The target is a PD(D/E)XK endonuclease domain-containing protein.

Target sequence: MSYDPAIVGRYGKLVELWATDRYPLTLDYPVVDGLKFDASDEDGRPWDVKGSMVNGVRPTFKFWEDQHETLADADGGYALVWYRAEGREITVVSSRTVHARDLEITNWTNPGETHYRSHSQEAQISAERIRT

Starting binder sequence: QAVKLNLDEGEPLLKKFEKLKKAQRKARKMLEELEKKGEDNEEEKEALKKFIKKLKKIMKKLKKSFLRSIRKRNLKSREQ

Backbone model:
């Protein structure tokens, strides 16, 4: 089963609203070193919200090296949300926060030359590995 | 505590959020441009700072209202 990218993006926006209420984060869309993030914590540190759909597919989270390094330097992090989708509704299954400094990423690769973020390396990490 | 979020109930709010997010980003860009000019423009900078703060408050209230509505519906469906 394939999902329309547009609806998956809208699931992500719902996840942003939920996660920034579940955790002490303000959804204020900060900009740090020219990079856009979703939220700030109570100390003003930047945070990014990421969702992973767990429907019958091995879920992953995608990271960008430039954002990861900026978050680590700022001692910010990620709010990660596992969700199940059924049409126009999602169900939050699990969530956690992790500081970027505490999430070691070693599998950075170049994206395709035509990718809109081709200036930064990317990594996909199994959501199951992060849950523990 | 499974939480269900629905696109149909959230759609008008997400559209408002999109507009507010764009307005906030535009105002932040304008503020950066005024700060770079180095001219005596303190009144304009202060107005933009207040506008950005107001947008943050509106977005925060809108988010809380949406999530309260979802929580009430989730509780009601459990009772049935």
């Amino acid at each position: 089963m394939s999902y329309d990218p547009a609806i998956v993006g809208r699931y992500g926006k719902l996840v942003e609203l939920w996660a920034t209420d579940r955790y002490p984060l303000t959804l204020d869309y900060p900009v740090v070193d020219g990079l856009k993030f979703d939220a700030s914590d109570e100390d003003g540190r930047p945070w990014d919200v990421k969702g992973s759909m767990v429907n019958g597919v091995r879920p992953t989270f995608k990271f960008w090296e430039d954002q990861h390094e900026t978050l680590a330097d700022a001692d910010g992090g990620y709010a990660l949300v596992w969700y199940r989708a059924e049409g126009r509704e999602i169900t939050v299954v699990s969530s956690r926060t992790v500081h970027a400094r505490d999430l070691e990423i070693t599998n950075w690769t170049n994206p395709g030359e035509t990718h809109y973020r081709s200036h930064s390396q990317e990594a996909q990490i199994s959501a199951e590995r992060i849950r523990t | 505590q499974a939480v269900k979020l629905n696109l149909d109930e959230g759609e008008p709010l997400l559209k408002k959020f999109e507009k507010l997010k764009k307005a906030q980003r535009k105002a932040r860009k304008m503020l950066e441009e005024l700060e770079k000019k180095g001219e005596d423009n303190e009144e304009e900078k202060e107005a933009l700072k207040k506008f950005i703060k107001k947008l943050k408050k509106i977005m925060k209230k809108l988010k809380k209202s949406f999530l309260r509505s979802i929580r009430k519906r989730n509780l009601k469906s459990r009772e049935q």

Every structure and outcome here is a computed prediction, with no laboratory measurement behind it.

With p.Leu5Tyr, p.Glu18Trp and p.Arg28Lys in place, the binder is predicted to fall far short of the starting design, which remains the running best. Binder Leu5, on the strand, normally rests against target Leu14, Trp18 and Ile90. In the first helix, binder Glu18 forms a salt bridge with target Lys13, and binder Arg28 grazes target Asp28. The variant has no reliable pose, so although bulky aromatic rings may crowd the interface, no single mutation can be blamed.

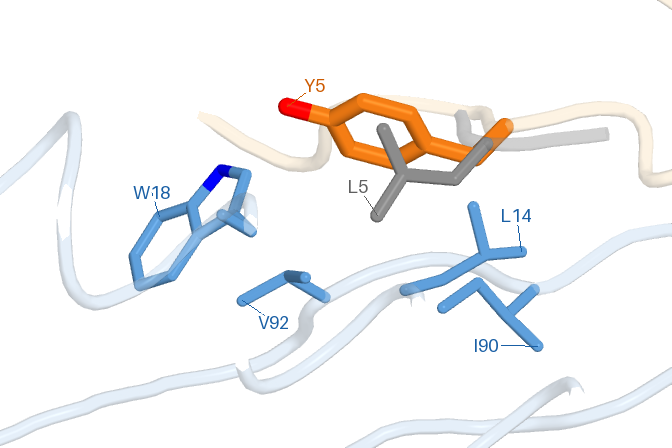
Close-up of p.Leu5Tyr with target Leu14, Trp18, Ile90 and Val92, showing the old side chain in gray, the new in orange and target residues in blue. Here and below, any dashes link polar atoms that lie close in one sampled model; a bond that most other predictions lack is treated as absent in the text.

Following p.Val3Thr, predicted binding is essentially unaltered, and the mutation is not kept. Both residues pair with target Val92 through the backbone, which may explain why the exchange is tolerated. Threonine is shaped like valine but carries a hydroxyl, and it adds packing and a hydrogen bond with target Trp18, to no evident benefit.

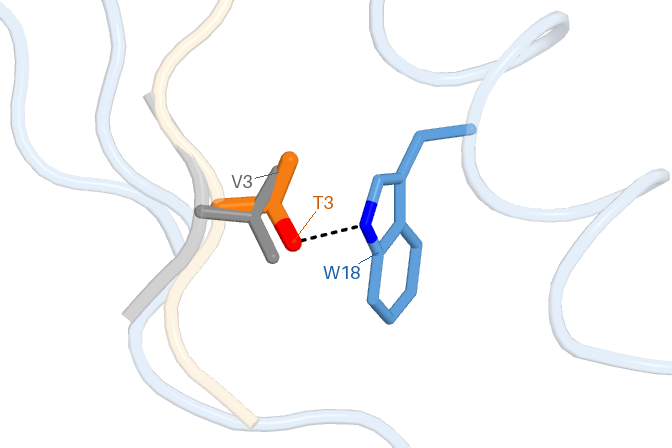
The p.Val3Thr mutation beside target Trp18.

Swapping in p.Lys4Phe, p.Glu11Lys and p.Phe66His is expected to leave a much weaker binder, so the starting design stands. Originally, binder Lys4 lies against target Glu89 and Thr91, binder Glu11 pairs with target Arg10 and Arg88, and binder Phe66, in the second helix, covers target Leu14 and Leu17. No dependable pose emerges. A positive charge facing the arginines is a plausible culprit, as is a polar ring facing the leucines.

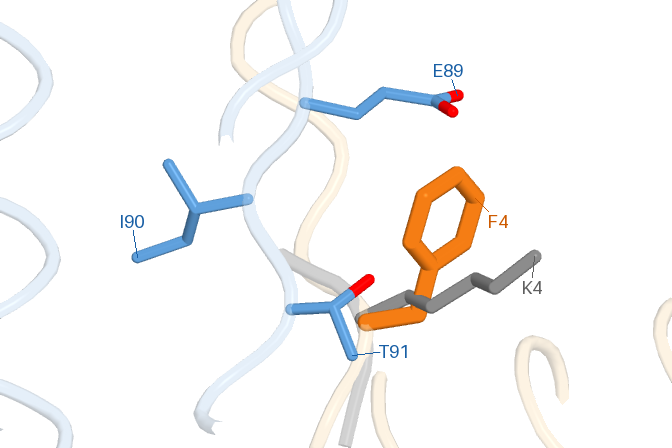
The p.Lys4Phe mutation with target Glu89, Ile90 and Thr91.

Next come p.Leu5Phe, p.Leu7Phe and p.Arg25Ala: a far worse binder by prediction, and none is retained. Binder Leu7 ordinarily nestles among target Ile7, Arg10, Tyr11, Leu14 and Arg88, close to the patch that binder Leu5 occupies, while binder Arg25 leans on target Tyr29 and Lys36. The model cannot place this variant with confidence. Enlarging both leucines may overfill their sites, though the arginine's loss could also matter.

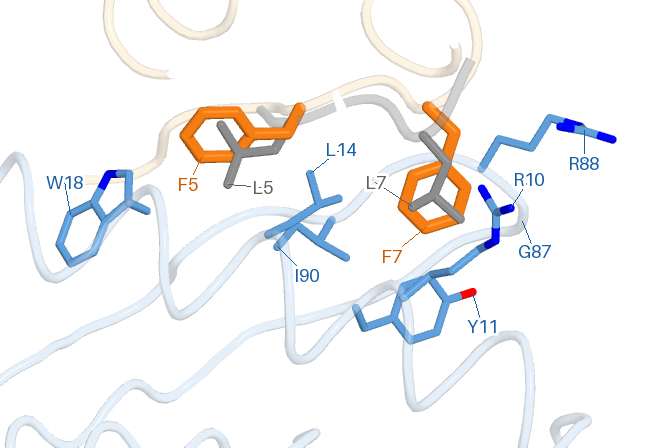
The p.Leu7Phe and p.Leu5Phe mutations with target Arg10, Tyr11, Leu14, Trp18, Arg88 and Ile90.

With p.Asp8Glu, p.Arg25Thr and p.Glu32Ala in place, the binder is predicted to underperform the running best, which stays. Binder position 8 keeps its salt bridge to target Arg88, and position 32 has no lasting contact in either form. The short Thr25, however, loses target Tyr29 and only brushes target Lys36, making lost reach a likely explanation. The salt bridge from binder Glu18 to target Lys13 also disappears.

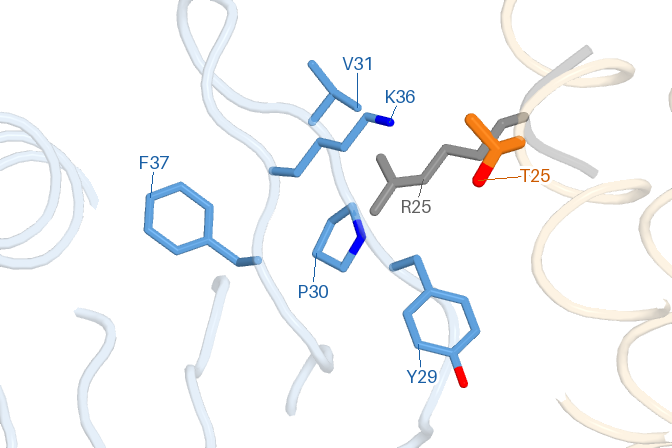
The p.Arg25Thr mutation with target Tyr29, Pro30, Val31, Lys36 and Phe37.

Following p.Val3Thr, p.Lys29Asp and p.Lys60Glu, predicted binding is greatly enhanced, and this variant becomes the running best. Binder Thr3 keeps its backbone pairing with target Val92. Neither lysine had a stable contact, whereas binder Asp29 now grazes target Lys36, and binder Glu60 rests on target Thr26 and hydrogen-bonds to the backbone of target Leu27. Binder Gln24 and Arg28 also engage target Asp28. Since p.Val3Thr alone was neutral, the charge reversals probably contribute, perhaps by tempering a very positive binder, but their shares are unknown.

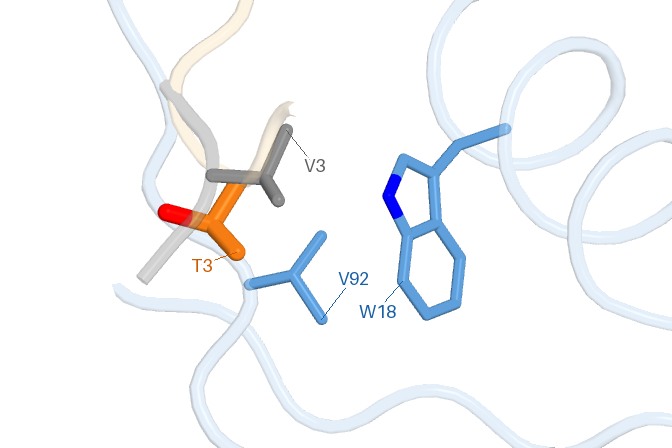
The p.Val3Thr mutation with target Trp18 and Val92.

Swapping in p.Lys21Val is expected to leave a much weaker binder, and the lysine stays. Valine still touches target Tyr29 from the first helix, but binder Glu18 loses target Lys13, and binder Gln24 loses its hydrogen bond to the backbone of target Asp28. A short, branched residue that suits helices poorly may unsettle this stretch, although the contacts only partly explain so large a drop.

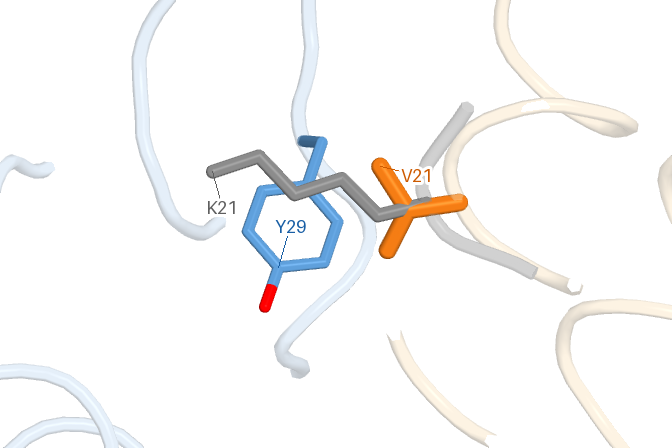
The p.Lys21Val mutation beside target Tyr29.

Now p.Leu13Ile: a better binder by prediction, and the new running best. Binder Leu13, in the first helix, hardly reaches target Leu17, while isoleucine packs against it, suggesting a better hydrophobic fit. The neighbours rearrange too. Binder Leu14 gains target Arg10, binder Glu18 switches its salt bridge from target Lys13 to Arg10, and binder Glu11 lets go of target Arg88.

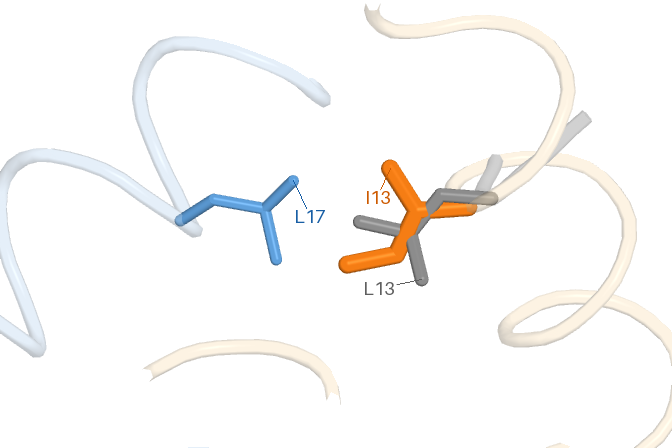
The p.Leu13Ile mutation beside target Leu17.

With p.Asp8His, p.Lys56Glu and p.Met59Arg in place, the binder is predicted to underperform the running best, and all are dropped. Binder His8 gives up the aspartate's salt bridge to target Arg88. In the second helix, Glu56 puts a negative charge near target Asp28, with which the lysine had paired. Binder Arg59 keeps the methionine's contact with target Tyr29 and adds a hydrogen bond to the backbone of target Leu27. The spoiled charge pairs are the likeliest cause.

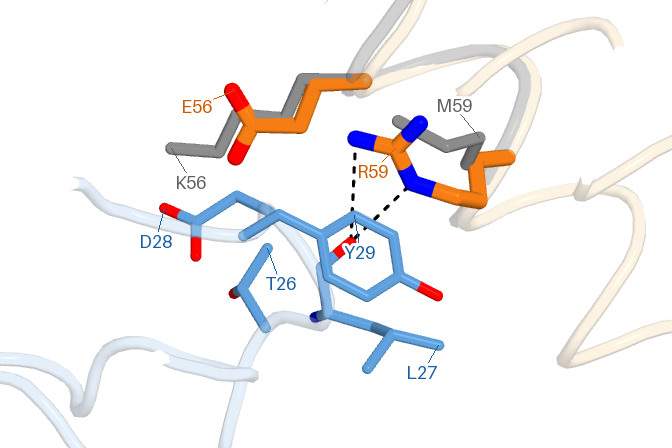
The p.Lys56Glu and p.Met59Arg mutations with target Thr26, Leu27, Asp28 and Tyr29.

Following p.Arg28Gln, predicted binding is about the same, so the running best keeps its arginine. That residue hydrogen-bonds to the backbone of target Asp28, whereas glutamine only skims target Tyr29 and Val31. Binder Gln24 picks up a bond to the same backbone, possibly compensating. Binder Glu60 loses its contacts with target Thr26 and Leu27, which suggests they are dispensable.

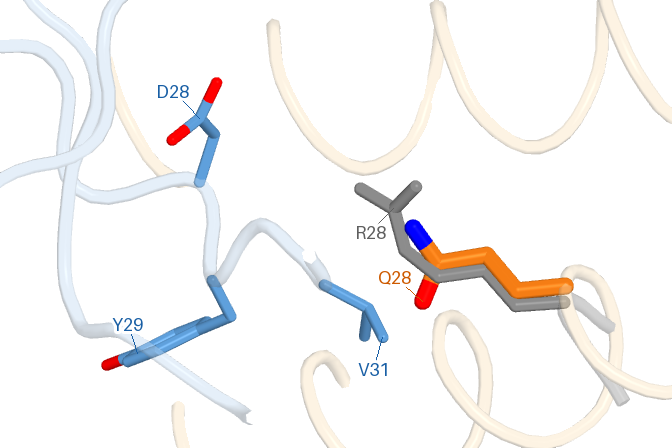
The p.Arg28Gln mutation with target Asp28, Tyr29 and Val31.

Swapping in p.Leu5Phe alone is expected to leave a weaker binder, and it is set aside. Phenylalanine preserves the packing against target Leu14, Trp18 and Ile90, along with the backbone bond to Ile90. Farther away, binder Glu18 loses target Arg10 and binder Lys63 stops packing against target Thr20. The larger ring may nudge the helices out of their best position.

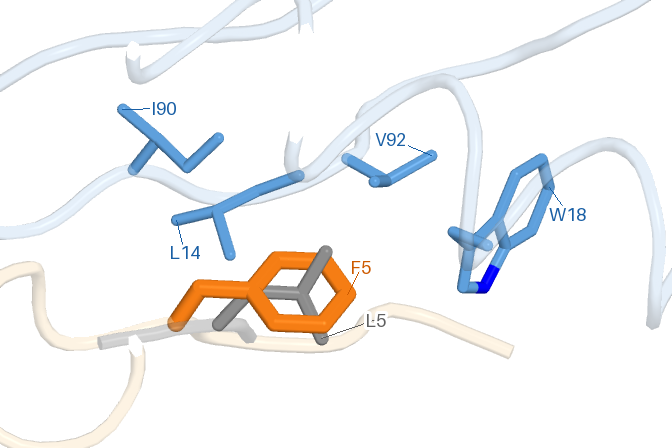
The p.Leu5Phe mutation with target Leu14, Trp18, Ile90 and Val92.

Then p.Lys56Tyr, p.Met59Gln and p.Lys63Arg, all in the second helix: a far worse binder by prediction, leaving the running best unchanged. Binder Tyr56 loses target Asp28, and Gln59 trades packing on target Tyr29 for a bond to the backbone of target Leu27. Binder Lys63 hydrogen-bonds to target Thr20 through both side chain and backbone, and to the backbone of target Leu25. Arginine keeps only the Thr20 backbone bond, though it gains a salt bridge to target Asp21. Its broader tip may fit poorly, but the effects cannot be separated.

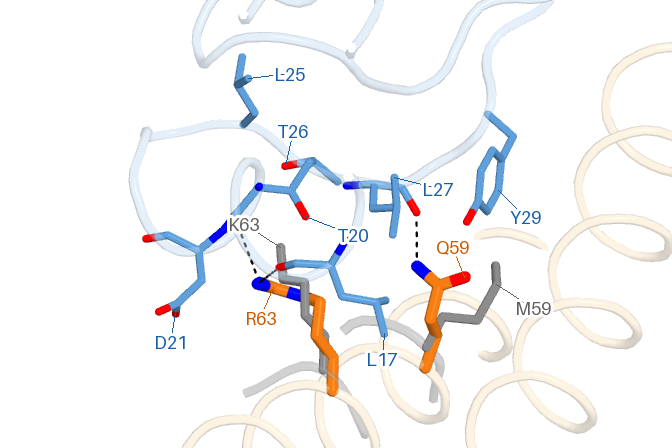
The p.Lys63Arg and p.Met59Gln mutations with target Leu17, Thr20, Asp21, Leu25, Leu27 and Tyr29.

With p.Leu5Asn, p.Arg25Glu and p.Phe66Tyr in place, the binder is predicted to trail the running best by a wide margin, and the variant is discarded. The pose shifts, and the strand comes away: binder Asn5 has no stable contact, while binder Thr3 and Lys4 lose target Val92, Glu89 and Thr91. Binder Glu25 scarcely reaches target Lys36, and Tyr66 still covers target Leu17, adding Leu14. Asparagine is probably too small and polar to anchor the strand.

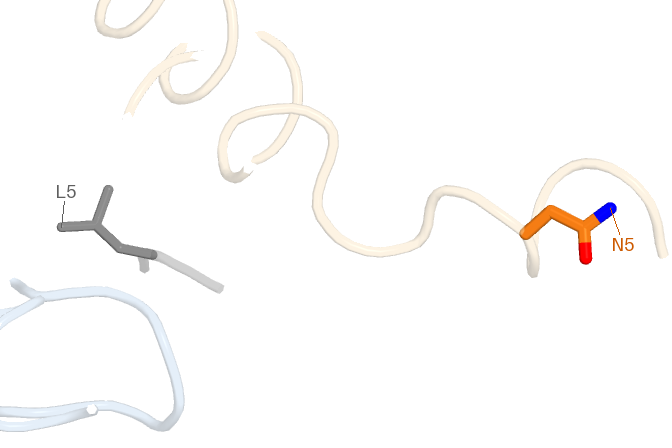
The p.Leu5Asn mutation, with the old binder laid onto the new pose and no target residue close enough to draw.

Following p.Leu7Ile, p.Glu18Asp and p.Glu32Ala, predicted binding is largely unaltered, and none is carried forward. Binder Ile7 loses target Ile7 and Leu14 but holds Arg10, Tyr11 and Arg88, including the backbone bond to Arg88. Binder Asp18 maintains the salt bridge with target Arg10, and position 32 remains off the interface. Preserving chemical character seems sufficient here.

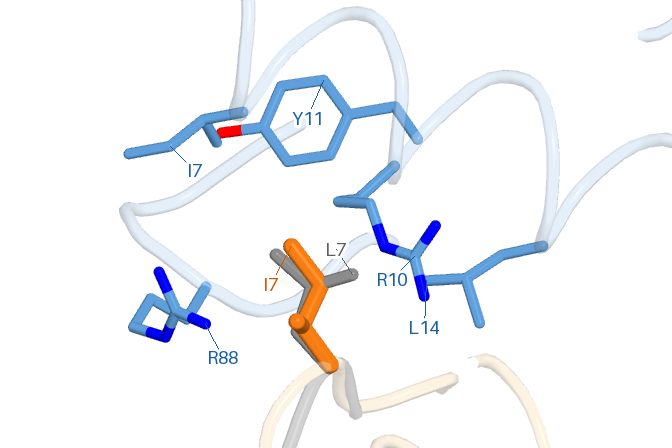
The p.Leu7Ile mutation with target Ile7, Arg10, Tyr11, Leu14 and Arg88.

Swapping in p.Leu7Phe, p.Leu14Val and p.Lys63Glu is expected to leave a much weaker binder, so the running best holds. Binder Phe7 keeps the leucine's partners, but neighbouring Leu5 stops packing against target Ile90. Binder Val14 only grazes target Lys13, where leucine lay against target Arg10, Lys13 and Leu14. Binder Glu63 retains target Leu17 and a bond to Thr20 but loses the backbone bonds, as expected of a side chain that cannot donate to carbonyls. Any of these could contribute.

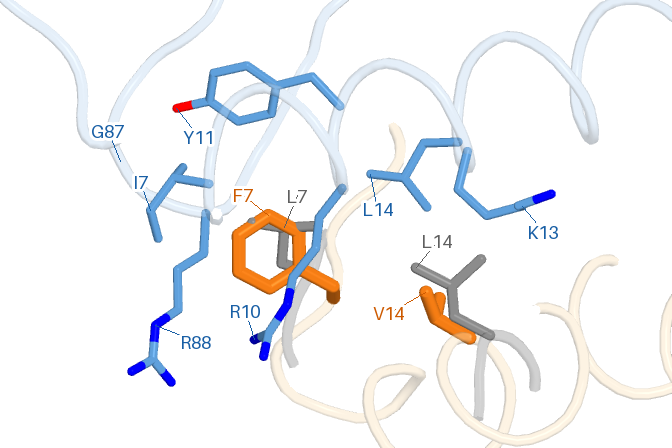
The p.Leu7Phe and p.Leu14Val mutations with target Ile7, Arg10, Tyr11, Lys13, Leu14 and Arg88.

Next, p.Arg71Ile: a worse binder by prediction, so the arginine stays. From the second helix, binder Arg71 forms a salt bridge with target Asp21, whereas isoleucine makes no lasting contact. Binder Leu14 and Phe66 gain some hydrophobic packing, apparently too little to replace the charge pair.

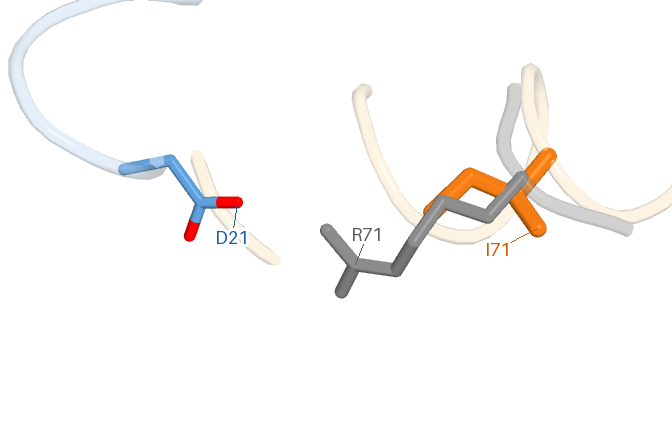
The p.Arg71Ile mutation beside target Asp21.

With p.Lys56Asn in place, the binder is predicted to match the running best, which is retained. Asparagine replaces the salt bridge to target Asp28 with a hydrogen bond, and also packs against target Tyr29 and bonds to its backbone. A neutral polar partner for Asp28 thus seems adequate at binder position 56.

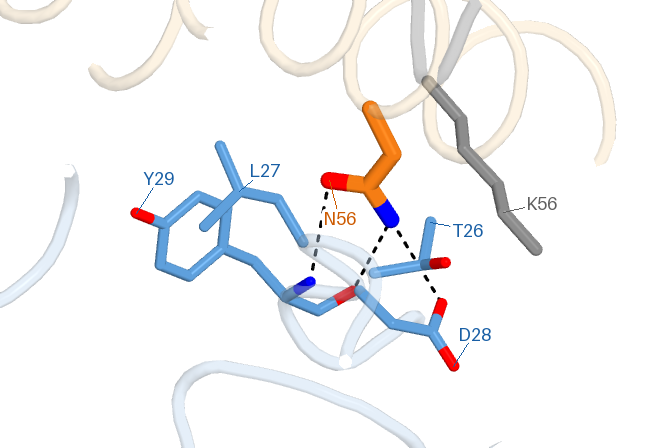
The p.Lys56Asn mutation with target Thr26, Leu27, Asp28 and Tyr29.

Following p.Ala2Glu, p.Gln24Leu and p.Leu67Met, predicted binding is enhanced, and the variant becomes the running best. In the loop before the strand, binder Ala2 had no stable contact, but Glu2 pairs with target Arg84 and rests on target Thr91. Binder Leu24 packs against target Asp28, which glutamine only brushed, and Met67 keeps the leucine's contacts with target Trp18 and Asp21. Binder Lys64 gains a salt bridge to target Asp21, while Glu60 loses its contacts. The new charge pairs may help, but no mutation is tested alone.

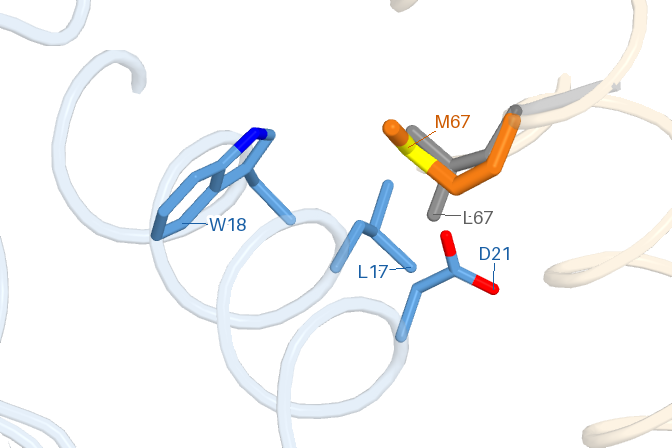
The p.Leu67Met mutation with target Leu17, Trp18 and Asp21.

This variant is the best overall, with a confidently modelled interface and far better predicted binding than the start. It carries p.Ala2Glu, p.Val3Thr, p.Leu13Ile, p.Gln24Leu, p.Lys29Asp, p.Lys60Glu and p.Leu67Met.

Final binder sequence: QETKLNLDEGEPILKKFEKLKKALRKARDMLEELEKKGEDNEEEKEALKKFIKKLKKIMEKLKKSFMRSIRKRNLKSREQ

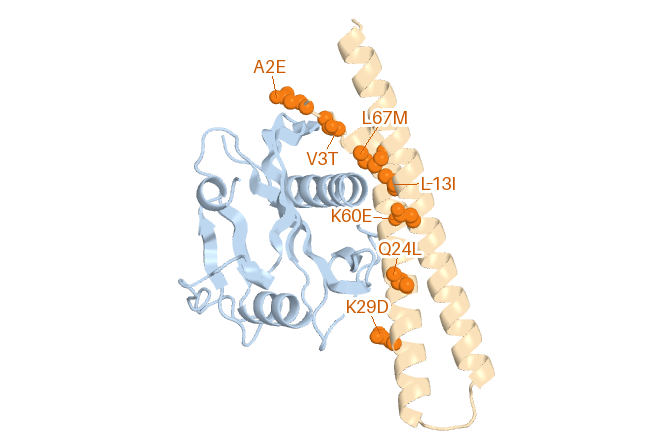
The final complex, with the target in pale blue, the binder in pale orange and side chains that differ from the start as orange spheres.

The predictions favor a binder whose backbone pairs with target Arg88, Ile90 and Val92, anchored by aliphatic side chains: leucine at binder position 5 and leucine or isoleucine at 7. Binder Ile13, Leu14, Phe17 and Phe66 extend the hydrophobic cover over target Leu14 and Leu17. Around this core, the favored design sets acidic residues at binder positions 2, 8, 11 and 18 against target Arg84, Arg88 and Arg10, and basic ones at 64 and 71 against target Asp21. It keeps binder Lys21 and Met59 on target Tyr29, Lys63 at target Thr20, and lysine or asparagine at 56 facing target Asp28.

The clearest things to avoid, each predicted to weaken binding on its own, are phenylalanine at binder position 5, valine at 21 and isoleucine at 71. On evidence from combined mutations only, the predictions also disfavor polar residues at 5, an aromatic ring at 7, shorter side chains at 14 or 25, replacing Lys63, and like charges facing the target's arginines or Asp28.